NmtR is a metal-sensing transcriptional regulator of the helix-turn-helix family.

Target sequence: MGHGVEGRNRPSAPLDSQAAAQVASTLQALATPSRLMILTQLRNGPLPVTDLAEAIGMEQSAVSHQLRVLRNLGLVVGDRAGRSIVYSLYDTHVAQLLDEAIYHSEHLHLGLSDRHPSAG

The starting design is a helical minibinder of 76 residues: SEIEEQIFALMMEMTAKFGKEVGLILLEMYMLVDEKQETPEEFEEELTEEEREMMEALGGEFAESLQRFIELLEAQ

A model of the two together, with the target as the first chain:
Amino acid sequence: MGHGVEGRNRPSAPLDSQAAAQVASTLQALATPSRLMILTQLRNGPLPVTDLAEAIGMEQSAVSHQLRVLRNLGLVVGDRAGRSIVYSLYDTHVAQLLDEAIYHSEHLHLGLSDRHPSAG
Amino acid sequence: SEIEEQIFALMMEMTAKFGKEVGLILLEMYMLVDEKQETPEEFEEELTEEEREMMEALGGEFAESLQRFIELLEAQ
Repeated sequence: MGHGVEGRNRPSAPLDSQAAAQVASTLQALATPSRLMILTQLRNGPLPVTDLAEAIGMEQSAVSHQLRVLRNLGLVVGDRAGRSIVYSLYDTHVAQLLDEAIYHSEHLHLGLSDRHPSAG
Repeated sequence: SEIEEQIFALMMEMTAKFGKEVGLILLEMYMLVDEKQETPEEFEEELTEEEREMMEALGGEFAESLQRFIELLEAQ
């Protein structure tokens, strides 16, 4: 197994209390519509605050605040690019988690109808 | 500008001394202040809890450097 944290298979054991709190904190971060809007924009590739704000129709200061919260929670990273910062999703696990949450939500919302393909 | 050069020089110094996360926070503050989106005071009022805890842990040396950084932003 080659063996960054991100390369692991399905977790092997039930969570203890501390690990459960950590996982819960991660999931709670996704429970905010503006954060989901930011994260789904970053699914398309790295973006600076100005482009994110324009794409989702939020003020730059509000997007900046949300990005700082998301960065602290391990959901995005920021990289300096000259006098700007380019943000991206933290890793492929965050992207997969986001996709599965969206996919599941779509199934529940349309649970009286056919299943949908994965969002990709 | 000479003030802008001082801002970035101090930002680089603080990044080397206090770490990359401090550097990103300072750059975020600079960008919002430079674009007239917030004042330095407003940025400080909206720091995340984790940012405040980190800054408290860095202590008085950081606080002095941050005050100088803010003074440069206000002089711009």

The site on the target spans a helical face bearing Gln60, Ser61, Ser64, His65, Arg68, Arg71 and Asn72, and neighboring strands and a loop bearing Gly78, Arg80, Arg83, Ser84, Ile85 and Tyr87. Every structure and effect described here comes from computational prediction, not from measurement. Changes are made in the binder, and each mutant is compared with its parent, the best design up to that point.

The first mutant is p.Glu21Gln + p.Glu35Thr. Glu21 forms a salt bridge with target Arg71, while Glu35 grazes target Gln60. Predicted affinity decreases sharply, and no reliable complex emerges. Either lost carboxylate could matter against this basic surface.

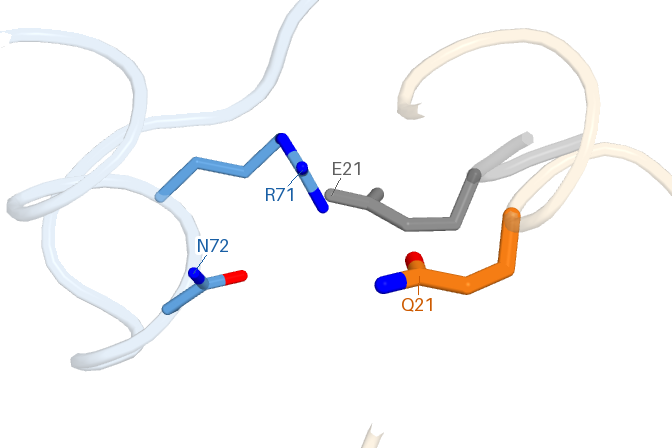
The p.Glu21Gln change by target Arg71 and Asn72, with the old side chain gray, the new one orange and target residues blue. Here and below, any dashes link polar atoms that lie close in one sampled model; the text counts only contacts that most of the models share.

In p.Tyr30Trp + p.Leu32Arg, the original tyrosine brushes target Arg83 and the leucine rests against target Gln60 and Ser61. The pair is computed to be highly unfavorable, leaving the binder's placement uncertain. An added positive charge may be repelled, although the bulkier ring could also contribute.

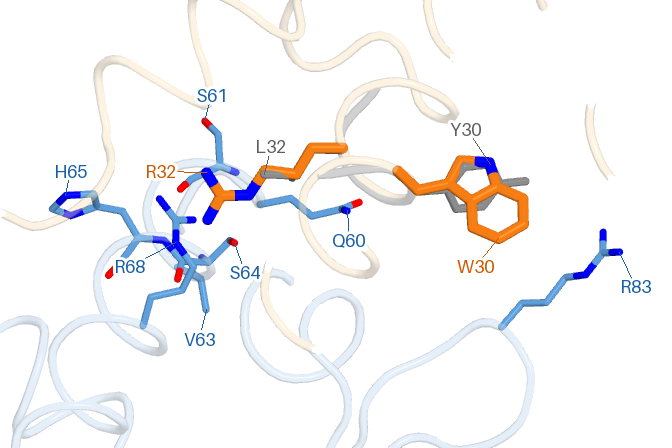
The p.Tyr30Trp + p.Leu32Arg changes overlaid on the parent's pose, with target residues including Gln60, Ser61 and Arg83.

The mutant p.Phe8Ala + p.Glu28Asp alters a ring lying on target Arg83 and a glutamate that pairs with target Arg68 and Arg71, hydrogen-bonds to Tyr87 and packs against Ile85. Predicted affinity decreases steeply, with no dependable pose. Both side chains shrink and may no longer reach their partners.

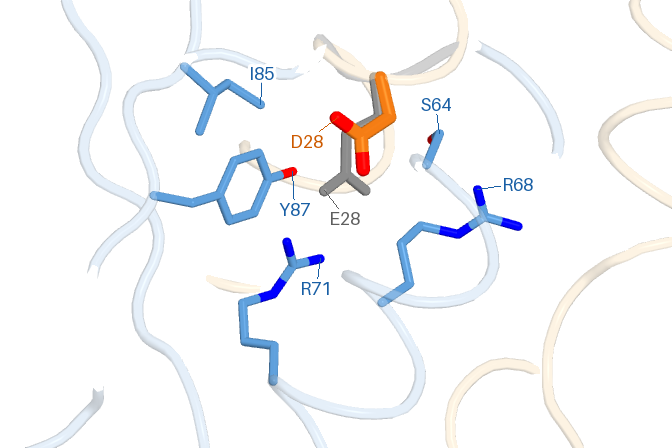
The p.Glu28Asp change overlaid on the parent's pose, near target Arg68, Arg71 and Tyr87.

Alone, p.Glu35Ser replaces the glutamate that skims target Gln60. It is computed to be very unfavorable, and the binder finds no convincing position. So light a contact does not explain this; the starting complex may simply be easy to upset.

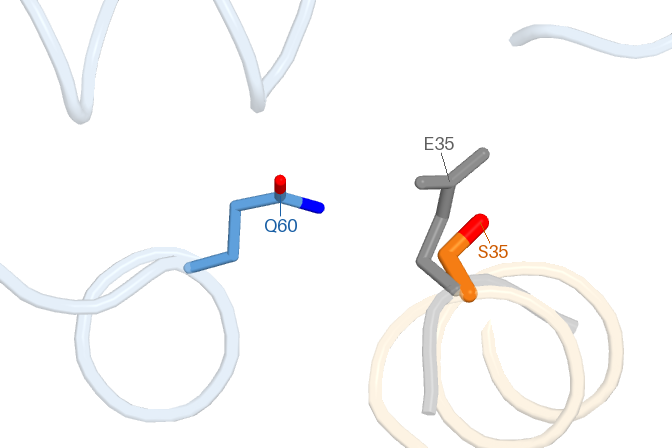
The p.Glu35Ser change overlaid on the parent's pose, beside target Gln60.

With p.Glu21Leu + p.Phe43Tyr, the residues at stake are the partner of target Arg71 and a ring stacked against target Arg68. A large decrease in predicted affinity follows, without a trustworthy structure. Leucine cannot form a salt bridge, but the added hydroxyl is not ruled out as a cause.

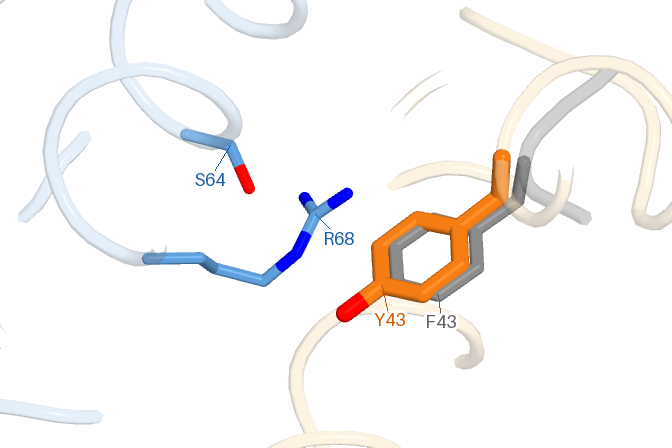
The p.Phe43Tyr change overlaid on the parent's pose, near target Ser64 and Arg68.

Next, p.Glu4Gln + p.Phe43Ile changes that same ring along with Glu4, which pairs with target Arg83. The result is computed to be strongly unfavorable, and the pose is unresolved. The loss could reflect the missing charge, the missing flat surface or both.

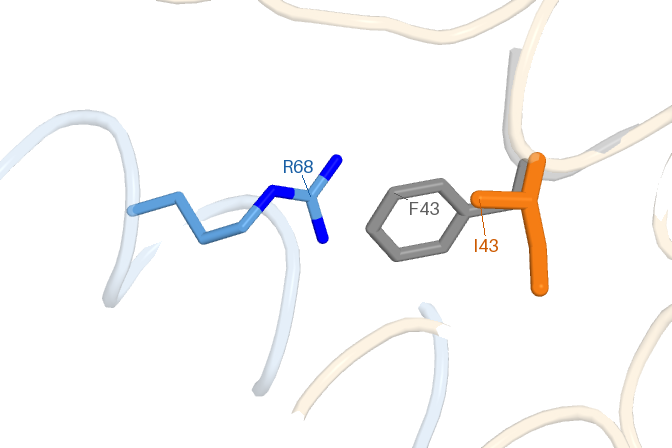
The p.Phe43Ile change overlaid on the parent's pose, beside target Arg68.

In p.Glu4Asp + p.Leu47Met, the partner of target Arg83 is shortened and a loop leucine at the fringe of target Arg68 is replaced. Predicted affinity decreases greatly, again without a credible complex. Retaining the charge is not enough in this pair, perhaps because reach also matters.

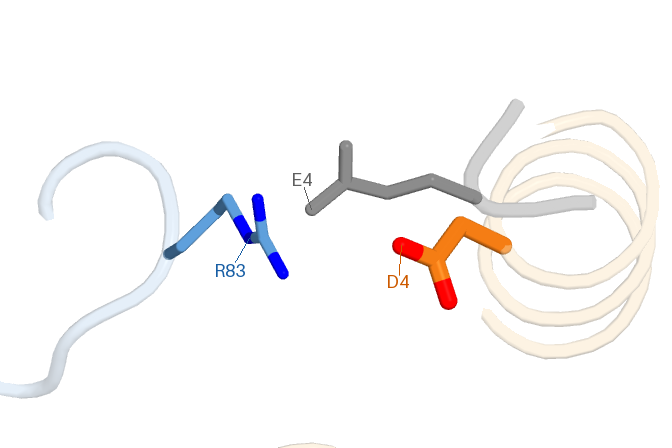
The p.Glu4Asp change beside target Arg83.

Two neighbors of target Arg71 change in p.Glu21Gln + p.Ile25Tyr: its salt-bridge partner and an isoleucine in marginal contact. The combination is computed to be unfavorable. Gln21 hydrogen-bonds to the arginine and Tyr25 only grazes it, so trading an ion pair for a neutral bond is a plausible cost.

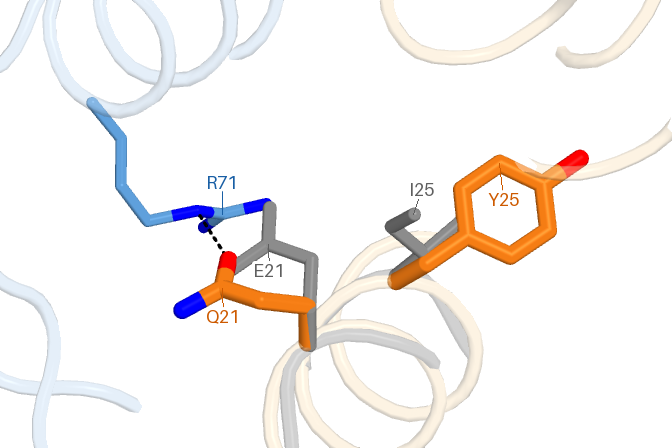
The p.Glu21Gln + p.Ile25Tyr changes beside target Arg71.

The single change p.Leu27Met concerns a leucine nestled against target Arg80, Arg83 and Ile85. Predicted affinity is essentially unchanged, and the parent is kept. Methionine covers the same three residues, suggesting that either nonpolar chain fills this space.

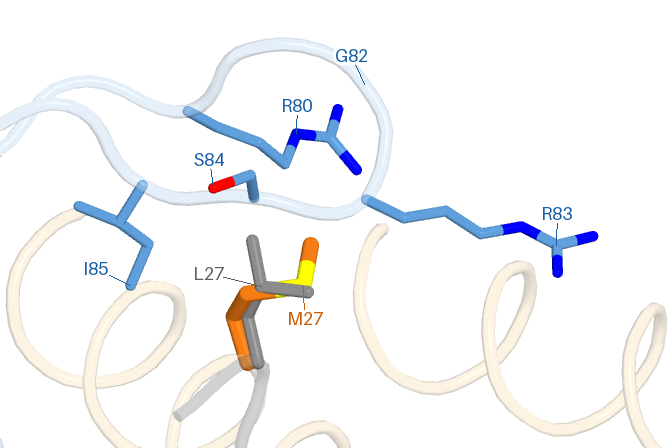
The p.Leu27Met change among target Arg80, Arg83 and Ile85.

In p.Lys20Asn + p.Glu46Asn, the lysine forms a salt bridge with target Asp79, and the glutamate's backbone hydrogen-bonds to target His65 and Arg68. Predicted affinity increases, and this mutant becomes the parent. Asn20 has no lasting contact, while Asn46 keeps the backbone bonds. Binder Glu28 gains a hydrogen bond to target Ser64, and binder Thr48 settles against target His65. Removing a lysine near so many arginines may help, but neither change is tested alone.

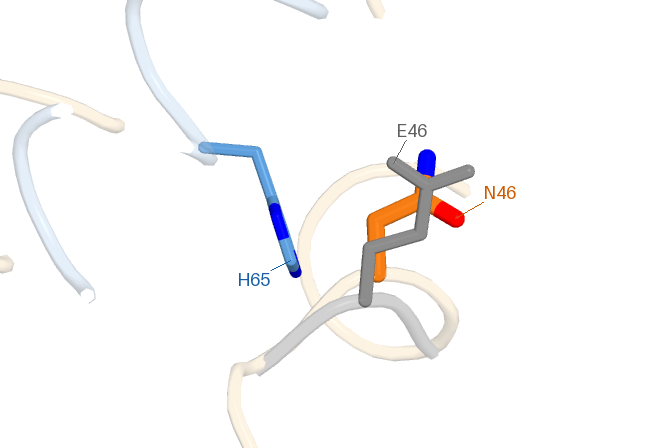
The p.Glu46Asn change beside target His65.

The mutant p.Met12Asp replaces a first-helix methionine that scarcely reaches target Arg80. It is computed to be favorable and is carried forward. Asp12 forms a salt bridge with that arginine, which probably outweighs the loss of binder Glu28's bond to target Ser64.

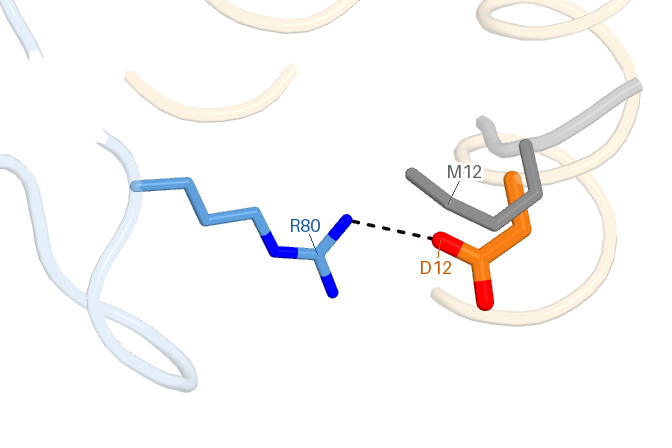
The p.Met12Asp change beside target Arg80.

Then p.Asn46Asp revisits the residue whose backbone holds target His65 and Arg68. The change is computed to be about neutral and is not adopted. Asp46 preserves both bonds and leans on His65; charge seems to matter little where the main chain does the bonding.

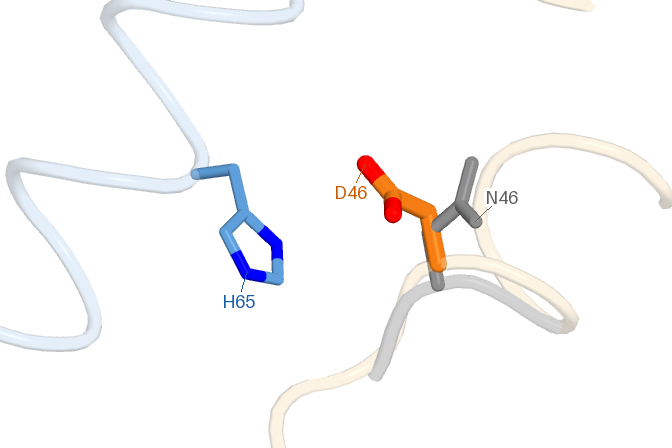
The p.Asn46Asp change beside target His65.

In p.Glu28Leu, the glutamate linking target Arg68, Arg71 and Tyr87 gives way to a hydrocarbon chain. Predicted affinity decreases sharply. Leucine packs against target Ser64 and Arg68 but makes neither salt bridge nor the hydrogen bond, and binder Leu32 leaves target Ser61. Packing apparently cannot replace this polar network.

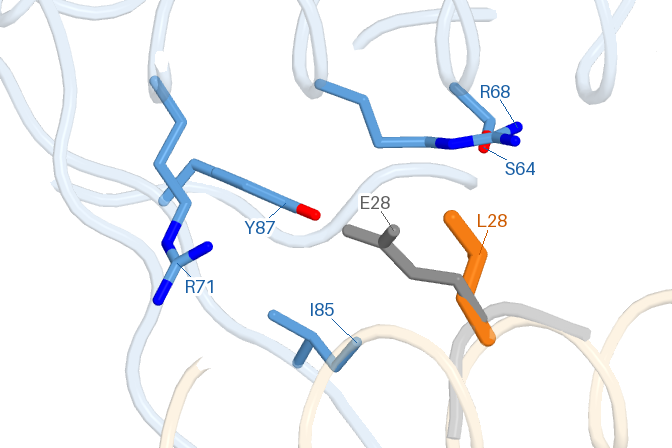
The p.Glu28Leu change among target Ser64, Arg68, Arg71, Ile85 and Tyr87.

Two methionines are exchanged in p.Met11Ile + p.Met31Glu, the first glancing off target Arg80 and the second resting on target Ser84. Predicted affinity increases, making this the new parent. Ile11 stays peripheral, whereas Glu31 hydrogen-bonds to the backbone of target Ile85. Binder Glu21 gains packing on target Arg71, though a few contacts elsewhere lapse. The new bond to the strand is a likely contributor, but its effect is not isolated.

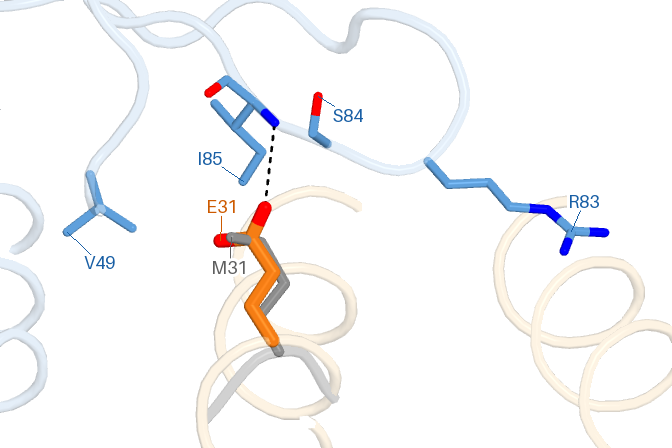
The p.Met31Glu change near target Val49, Arg83, Ser84 and Ile85.

The mutant p.Phe8Leu + p.Leu24Met alters the ring on target Arg83 and a leucine seated against target Arg71, Gly78 and Ile85. It is computed to be unfavorable. Leu8 still meets Arg83, but Met24 exchanges Arg71 for target Asp79. Despite new contacts elsewhere, binder Asn46 loses its bond to target His65 and binder Glu50 leaves target Asn72, hinting at a poorer overall fit.

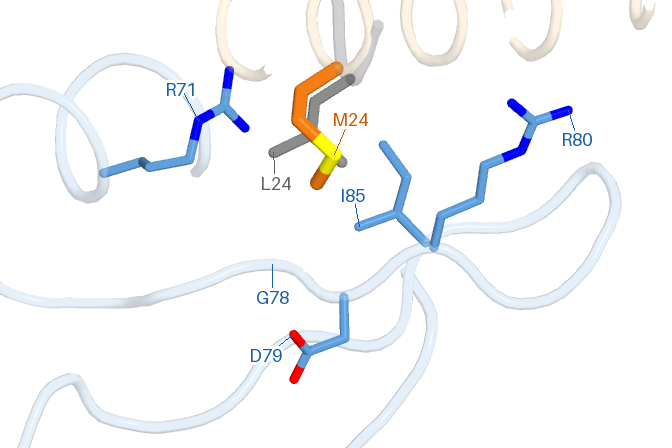
The p.Leu24Met change among target Arg71, Gly78, Asp79, Arg80 and Ile85.

In p.Glu28Met + p.Thr48Asp, the glutamate bridging target Arg68 and Arg71 changes together with a loop threonine lightly touching target His65, Arg68 and Val69. A large decrease in affinity is predicted. Met28 lies against both arginines and Tyr87 without polar bonds, and Asp48 merely brushes target Asn72. As with leucine, the missing carboxylate at position 28 is the likeliest cause.

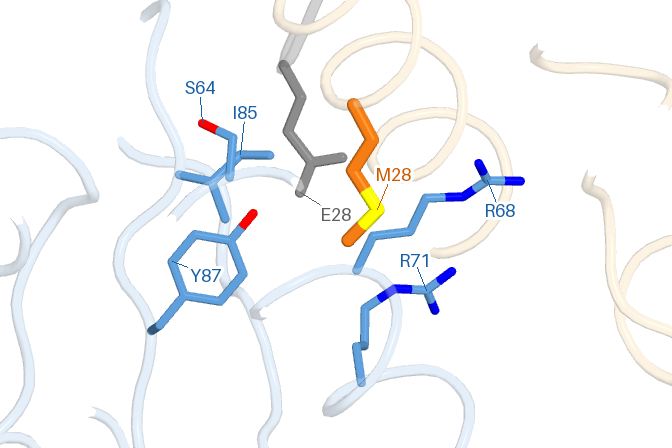
The p.Glu28Met change among target Arg68, Arg71 and Tyr87.

With p.Asn46Tyr + p.Glu51Lys, the original residues supply backbone bonds to target His65 and Arg68 and a salt bridge to Arg68, respectively. Predicted affinity stays about level, so the parent stands. Those bonds disappear and Lys51 finds no steady partner, but Tyr46 and binder Glu38 and Phe43 gather on His65, possibly compensating.

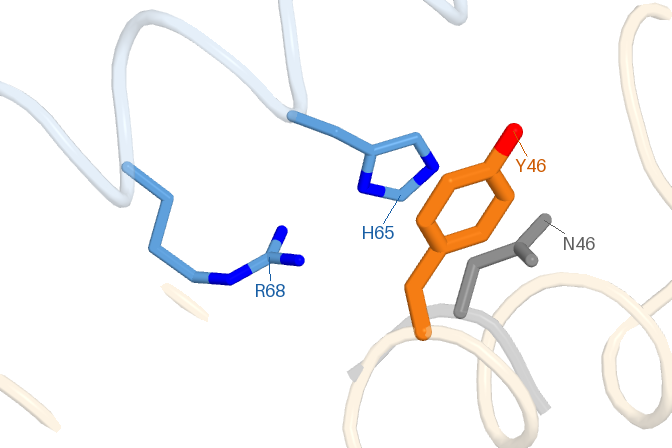
The p.Asn46Tyr change near target His65 and Arg68.

The best design overall is p.Met11Ile + p.Met12Asp + p.Lys20Asn + p.Met31Glu + p.Glu46Asn, with a confidently modelled interface and a predicted affinity far above that of the start.

Final sequence: SEIEEQIFALIDEMTAKFGNEVGLILLEMYELVDEKQETPEEFEENLTEEEREMMEALGGEFAESLQRFIELLEAQ

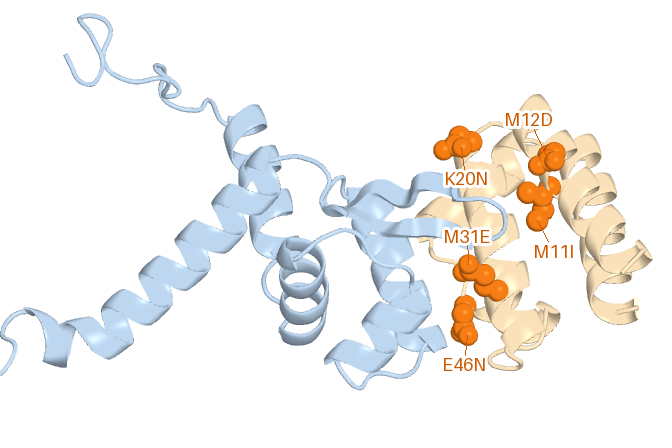
The final complex, with the target pale blue, the binder pale orange and side chains that differ from the start as orange spheres.

Against this target, the predictions favor carboxylates placed to meet the arginines. The clearest cases are binder Glu28, joining target Arg68, Arg71 and Tyr87, and binder Asp12, facing target Arg80. They also support keeping Glu4 by target Arg83 and Glu21 by target Arg71, and using Glu31 against the backbone of target Ile85, although that evidence comes from paired changes.

Nonpolar binder residues complete the favored surface: Phe8 and Phe43 on arginine side chains, Leu24 and either leucine or methionine at 27 on target Ile85, and Leu32 on the target's helical face. Position 46 accepts asparagine or aspartate, and the salt bridges from binder positions 20 and 51 appear dispensable in the combinations tried. The predictions argue most firmly against a nonpolar residue at 28. They also caution against shortening the arginine-facing glutamates, placing arginine at 32, or assuming that a lightly engaged residue such as Glu35 is free to change.